Side-chain requirements of a minibinder against an HTH gntR-type domain-containing protein

The target was an HTH gntR-type domain-containing protein from Actinomycetes, represented by this sequence: MGRMRAVYVGHVSDTEEPEKPLDPMSARPLYVQLADIVERKIASGELAPDRPIPSENHLADEYGVARLTARRATQELRERGLVVTVRGKGSFVVERPPVQAATEGDEPTEE

The starting design was a 72-residue minibinder: SEKEEVRRLFRELFKEFLKKGKSLKDLIKDMIEVVKKMKDDFQLSLYMKEKDIVFYVQKKDGKISISPRIFQ

Folding the sequences together gives this model.
Amino acid sequence: MGRMRAVYVGHVSDTEEPEKPLDPMSARPLYVQLADIVERKIASGELAPDRPIPSENHLADEYGVARLTARRATQELRERGLVVTVRGKGSFVVERPPVQAATEGDEPTEE
Amino acid sequence: SEKEEVRRLFRELFKEFLKKGKSLKDLIKDMIEVVKKMKDDFQLSLYMKEKDIVFYVQKKDGKISISPRIFQ
């Protein structure tokens, strides 16, 4: 019960399992990996609906990637339907359930 | 709220899934049963860090959709 703190910002503890780090040696592009990190934060509630995600500069600084990589990651999140960009304000988390791939489509509906 | 209760119940189901080694299909079936008990429409997502899976959940107009996204 008491775990649900909608305002729980989740920035406090290094006793929690660290987020998955970027792997420059992977065949997966860094911008995809960064987008996955942000998607996990959106899904966990750390980045709340109708709130901004970190800026491209902030992402680049935090994860040690080029600014262009952070920009491409933000574009990837838009393509996934997870954020919208508002000129002059940044990118914001949407509330829509994403339908990203057919193989991850709807589970059987039970009545 | 119902969403908070759903998140709590899903976390309990995650613990059972991880402890017992149930299939993902069985976990989703159990999650559907939890959503069926809720009265209101809602949507939420939940991340299971142990398996690196996000679950996108929607109940709308009596239809239930639970979509796992497994990260690589």
């Amino acid at each position: 019960m008491g775990r649900m703190r909608a305002v729980y910002v989740g920035h406090v503890s290094d006793t929690e399992e660290p987020e998955k780090p970027l792997d420059p040696m992977s065949a997966r592009p860094l911008y995809v990996q960064l987008a996955d990190i942000v998607e996990r934060k959106i899904a966990s509630g750390e980045l709340a609906p109708d709130r901004p995600i970190p800026s491209e500069n902030h992402l680049a600084d935090e994860y040690g990637v080029a600014r262009l990589t952070a920009r491409r990651a933000t574009q990837e999140l838009r393509e996934r339907g997870l954020v919208v960009t508002v000129r002059g304000k940044g990118s914001f988390v949407v509330e829509r359930p994403p339908v990203q791939a057919a193989t991850e489509g709807d589970e059987p509906t039970e009545e | 709220s119902e969403k908070e209760e759903v998140r709590r119940l899903f976390r309990e189901l995650f613990k059972e899934f991880l402890k017992k080694g149930k299939s993902l299909k069985d976990l989703i079936k159990d999650m559907i049963e939890v959503v069926k008990k809720m009265k209101d429409d809602f949507q939420l997502s939940l991340y299971m860090k142990e398996k690196d899976i996000v679950f996108y959940v929607q109940k709308k107009d009596g239809k239930i959709s639970i979509s796992p996204r497994i990260f690589q």

The site comprised a helical surface of the target, including D36, E39, R40, A43 and S44, and a neighbouring loop running from E95 through R96, P97 and P98. The binder faced it mainly with three strands, with its D52 paired with target K20 and R40, and its R69 with target D36 and E39. All structures and binding outcomes described here were computed, and none was measured. Each candidate carried mutations in the binder and was compared with the running best from which it was made.

The first candidate combined V to I at position 54, in the second strand, with S to R at position 67, in the third. V54 had rested on target A43, and S67 had grazed target E104. Predicted binding was improved, and both mutations were carried forward. In a shifted pose, I54 reached target E39 as well as A43, while R67 lay against target V99 and formed a salt bridge with E107. The longer reach of either side chain could have been responsible.

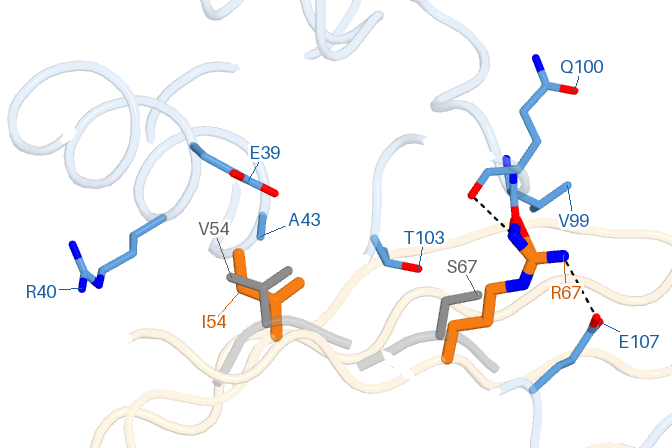
V to I at position 54 and S to R at position 67, with old side chains in gray, new ones in orange and target residues, including E39, A43, V99 and E107, in blue. Only one of the repeated predictions is pictured each time, with dashes for its possible hydrogen bonds; the text goes by what most predictions agree on, which may be fewer bonds.

Q to V at position 72 replaced the binder's terminal residue, which had brushed target R28. This candidate was a poorer predicted binder and was set aside. The valine settled against R28 as the pose moved, a closer contact that did not explain the decline.

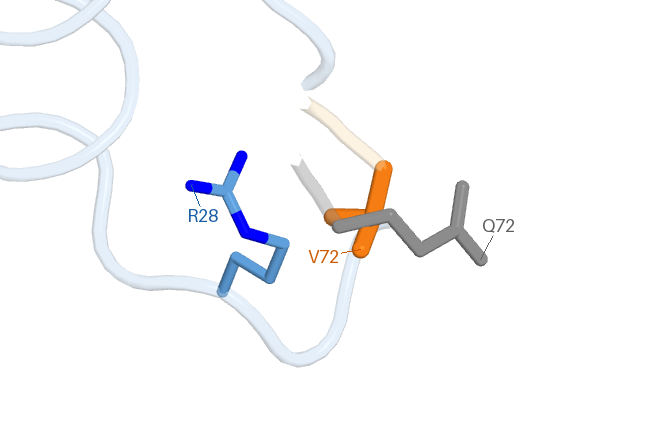
Q to V at position 72, beside target R28.

S to P at position 45 altered a first-strand residue that had touched target A43 and hydrogen-bonded to its backbone. Predicted binding was essentially unchanged, and the running best stood. The binder shifted, with the proline against target A43 and P97, and binder K49 and D52 against target E17 and K20, respectively. The added packing may have offset the lost hydrogen bond.

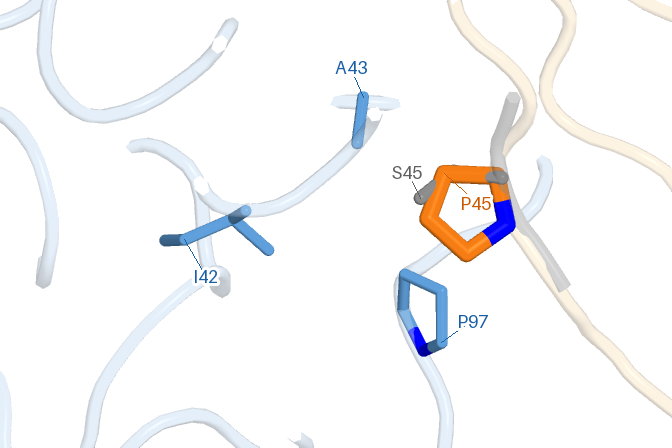
S to P at position 45 near target I42, A43 and P97, with the old binder laid onto the new pose.

R to W at position 67 was paired with P to N at position 68. R67 had engaged target V99 and E107, whereas P68 had no stable partner. The pair was computed to be unfavorable and was dropped. No reliable pose emerged, so lost charge and altered strand geometry both remained possible causes.

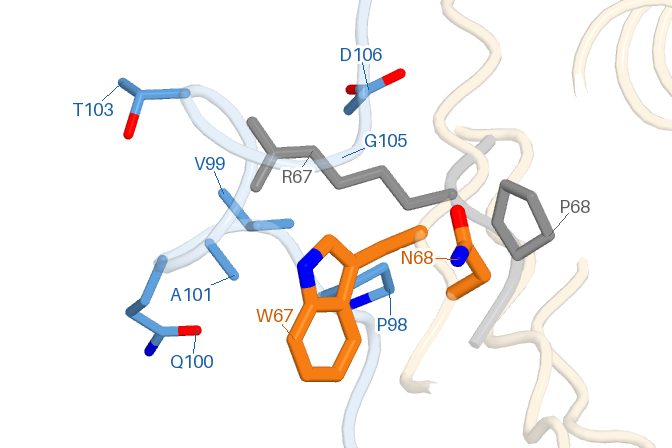
R to W at position 67 and P to N at position 68, with target residues including P98, V99, Q100 and A101.

Q to S at position 43 shortened a first-strand residue that, in the running best, simply leaned on target R96. The mutation was predicted to be tolerated but was not adopted. Serine kept that contact in a shifted pose, suggesting that the longer side chain added little at this stage.

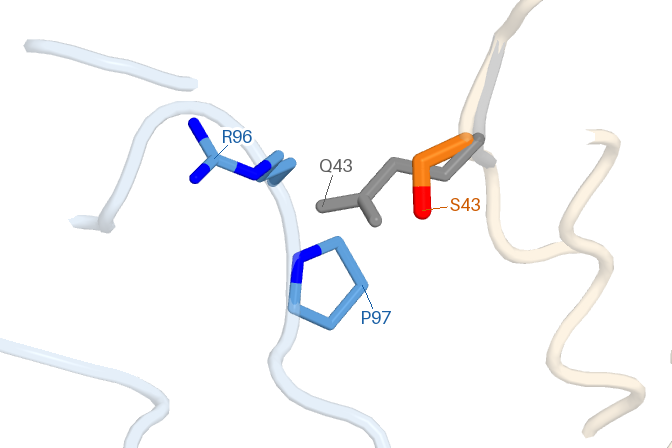
Q to S at position 43 near target R96 and P97, with the old binder superimposed on the new pose.

Another candidate joined V to A at position 35 with S to P at position 45. V35, in the second helix, had made no lasting target contact, and S45 had bonded to the backbone of target A43. This was a far better predicted binder and became the running best. A35 likewise lacked a partner, and P45 again met target A43 and P97. In the new pose, however, binder Q43 hydrogen-bonded to the backbone of target R96 and P97, and binder K3 formed a salt bridge with target E95. Since proline alone had been neutral, the smaller residue at position 35 probably helped the binder settle differently, although it was never tested without the proline.

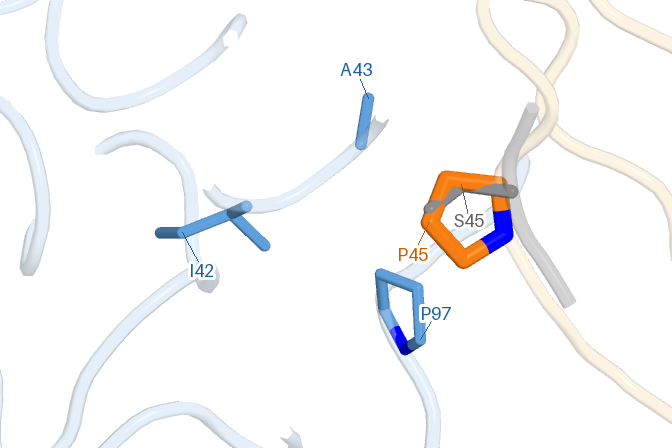
S to P at position 45 beside target I42, A43 and P97, with the old binder overlaid on the new pose.

I to K at position 54 put a charge where isoleucine had packed against target E39 and A43. Predicted binding was greatly reduced, and isoleucine stayed. The complex could not be modelled with confidence. Despite the nearby acid, this spot appeared to suit a branched nonpolar side chain, perhaps because burying a lysine is costly.

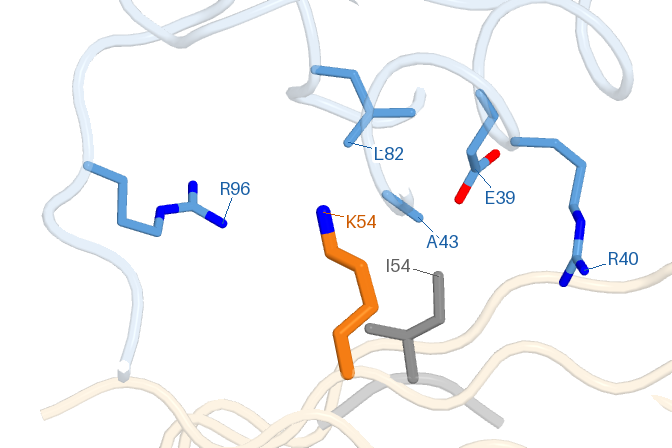
I to K at position 54, among target E39, R40, A43, L82 and R96.

Q to P at position 43 replaced the glutamine now bonded to the backbone of target R96 and P97. It was predicted to be severely damaging and was rejected. Proline still touched R96, but the pose moved, and both the hydrogen bonding and the bridge from binder K3 to target E95 disappeared. Proline cannot donate a hydrogen bond and may also have distorted the strand here.

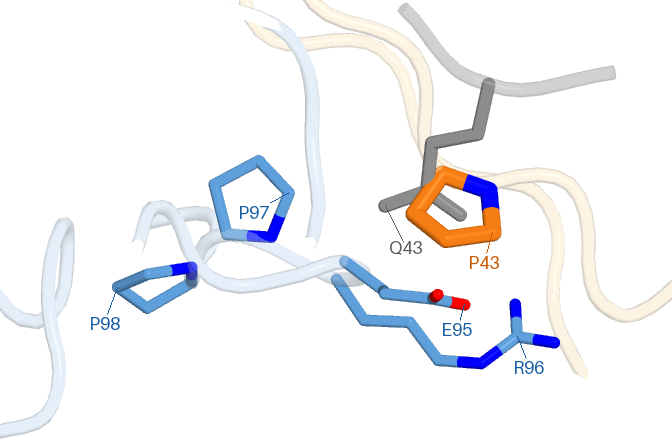
Q to P at position 43, with target E95 through P98.

K to M at position 15 changed a first-helix residue with no persistent target contact. The mutation was computed to be favorable and entered the running best. Methionine made no steady contact either, but the pose adjusted and binder K3 gained a hydrogen bond to the backbone of target E95. The benefit was presumably indirect, perhaps arising from altered helix packing.

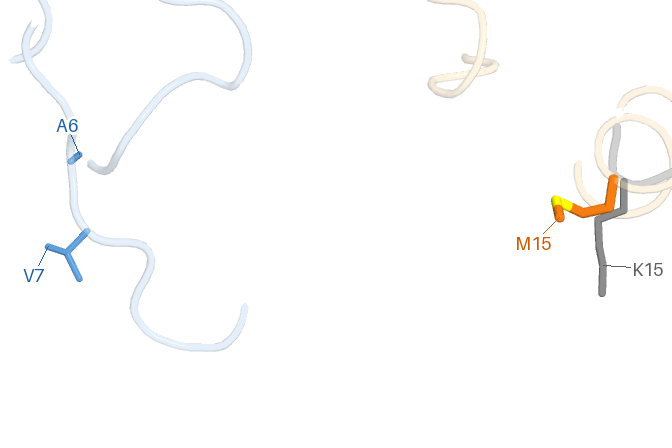
K to M at position 15, with target A6 and V7.

R to K at position 7, also in the first helix, exchanged a residue that had skimmed target I42 through G45. Predicted binding stayed about the same, and arginine was retained. The lysine had no regular partner, and binder K3 lost its backbone bond to target E95 as the pose shifted, suggesting that neither that bond nor the glancing contact was decisive.

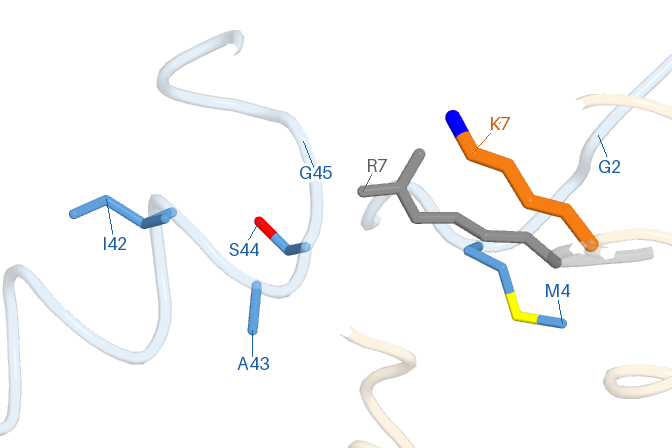
R to K at position 7, with target residues including I42 through G45.

K to E at position 25 came with Q to H at position 43. K25, in the second helix, had no consistent partner, while Q43 had held the backbone of target R96 and P97. Predicted binding was reduced, and neither was kept. Histidine packed against both residues but bonded only to P97, and binder K3 let go of target E95. A looser hold on the loop was a plausible cause, although the charge reversal at position 25 could have acted without contact.

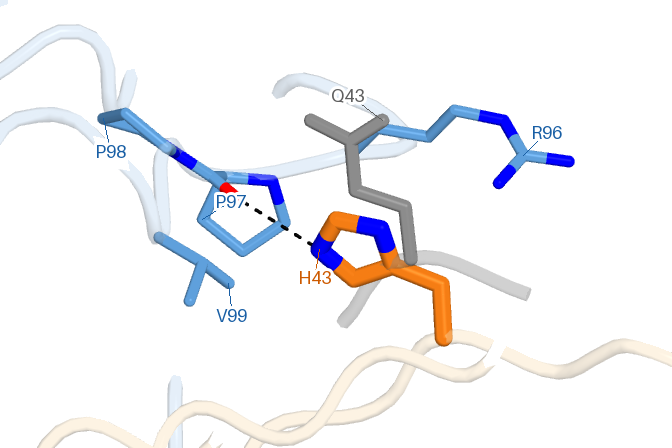
Q to H at position 43, beside target R96 through V99.

I to K at position 70 changed a loop residue that had not steadily engaged the target. It was computed to be neutral and was not carried forward. Lysine found no partner either, which probably explained the tolerance.

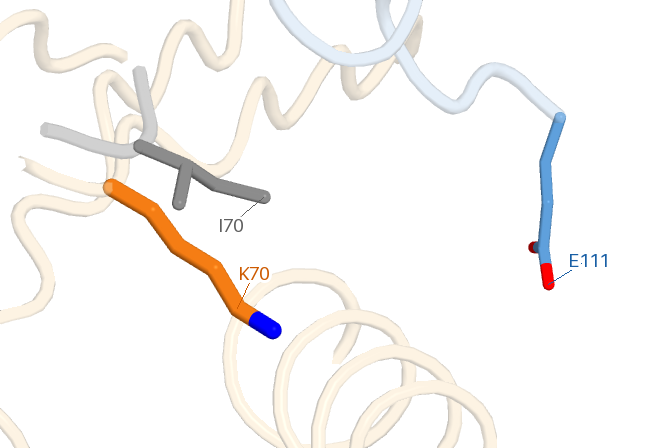
I to K at position 70, with target E111.

R to K at position 67 was combined with Q to A at position 72. By this stage R67 hydrogen-bonded to the backbone of target P98 and lay along Q100 and A101, while Q72 had no settled contact. The candidate was a much poorer predicted binder and was discarded. In a shifted pose, lysine touched target V99 and T103 without the backbone bond, and alanine remained free. Charge alone may not have substituted for arginine's broad guanidinium group, but the terminal mutation could also have contributed.

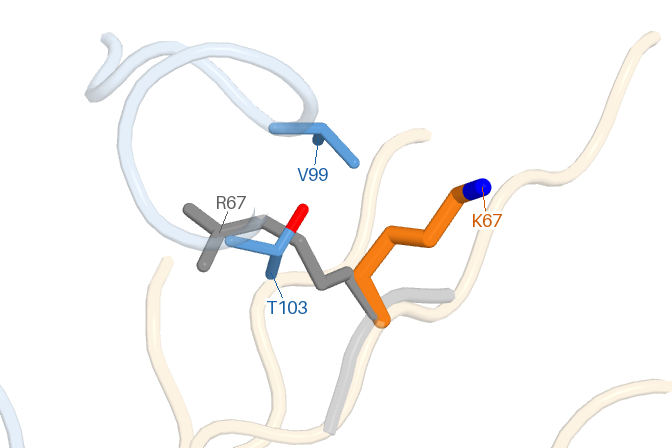
R to K at position 67 near target V99 and T103, with the old binder laid onto the new pose.

K to Q at position 3 accompanied Q to W at position 72. K3, in the first helix, had held target E95 by both charge and a backbone hydrogen bond, whereas Q72 was unengaged. The combination was predicted to be damaging and was not retained. Neither new residue made a stable target contact, though binder S65 came to rest on target V99. The lost salt bridge was a likely cause, but position 72 could not be excluded, since valine there had been unfavorable by itself.

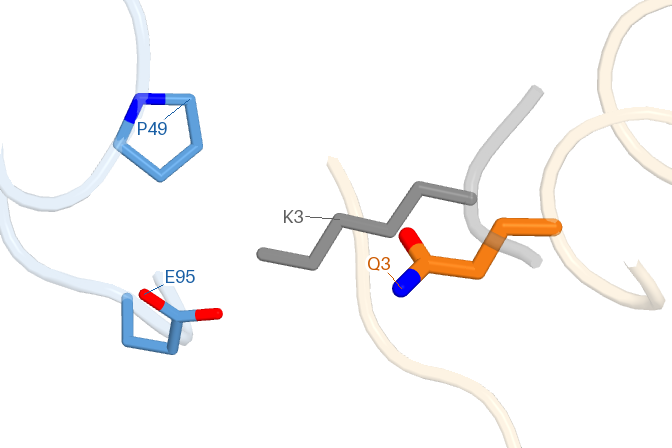
K to Q at position 3, with target P49 and E95.

D to H at position 52 replaced the second-strand acid that paired with target R40. Predicted binding fell sharply, so aspartate remained. No dependable pose was obtained, but the result was consistent with a need for negative charge opposite R40.

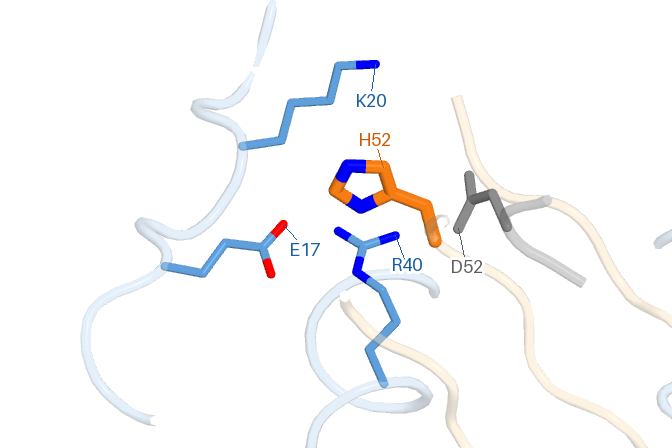
D to H at position 52, with target E17, K20 and R40.

K to N at position 29 was tried with R to W at position 67. K29, in the second helix, lacked a steady partner, and R67 had contacted target P98, Q100 and A101. The pair was computed to be strongly unfavorable and was dropped. N29 stayed unengaged, tryptophan lay on target V99 and Q100 without bonding to P98, and binder K3 lost target E95. Aromatic bulk seemed a poor replacement for hydrogen bonding, although tryptophan was never tested alone here.

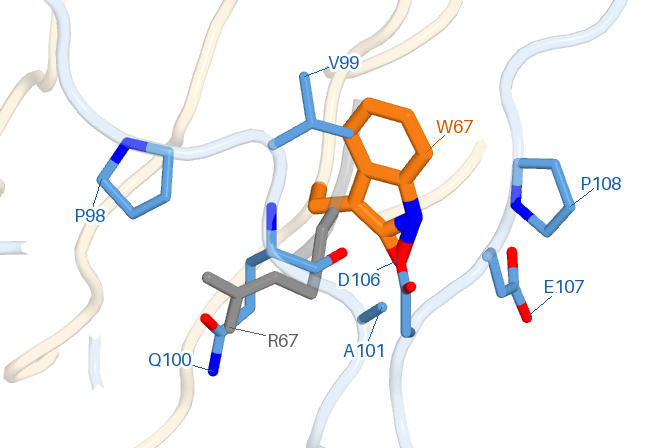
R to W at position 67, with target residues including P98 through A101.

R to S at position 67 restored the starting residue in place of the arginine lying along target P98, Q100 and A101. Predicted binding was greatly reduced, and the running best was kept. Serine only grazed target V99 and Q100, the pose moved, and binder K3 again separated from target E95. This single mutation isolated the importance of R67, which probably steadied the binder along the whole loop.

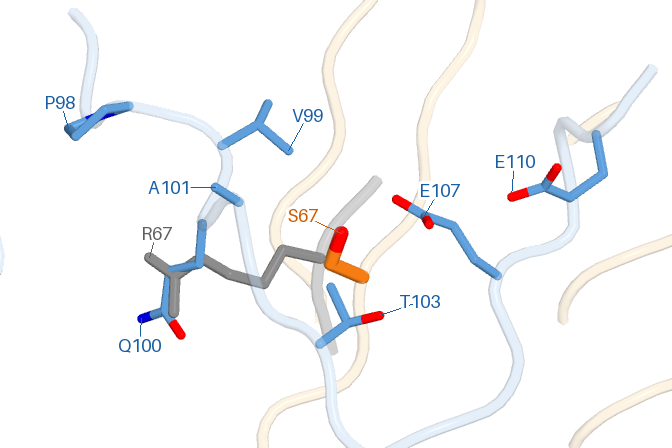
R to S at position 67, with target residues including P98, V99, Q100 and A101.

The best design overall, a far better predicted binder than the start, carried the new residues M15, A35, P45, I54 and R67: SEKEEVRRLFRELFMEFLKKGKSLKDLIKDMIEVAKKMKDDFQLPLYMKEKDIIFYVQKKDGKISIRPRIFQ

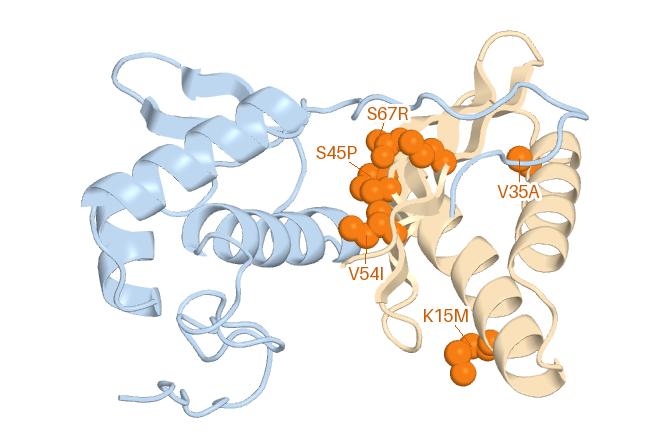
The whole final complex, with the target in pale blue, the binder in pale orange and side chains that differ from the start as orange spheres.

Against the target's helical surface, the predictions favored nonpolar packing flanked by complementary charges: binder I54 and P45 on target A43, and an acid at position 52 facing target R40. Binder R69 paired with target D36 and E39, and binder Y47, Y56 and F71 supplied aromatic contacts, although none of these was varied. Along the target's loop, the predictions favored arginine at position 67 and glutamine at position 43 as hydrogen-bond partners for the backbone, and probably lysine at position 3 opposite target E95. Binder M15 and, alongside P45, A35 appeared to help indirectly. The clearest things to avoid were lysine at position 54, proline at position 43, histidine in place of the acid at position 52, and loss of the arginine at position 67.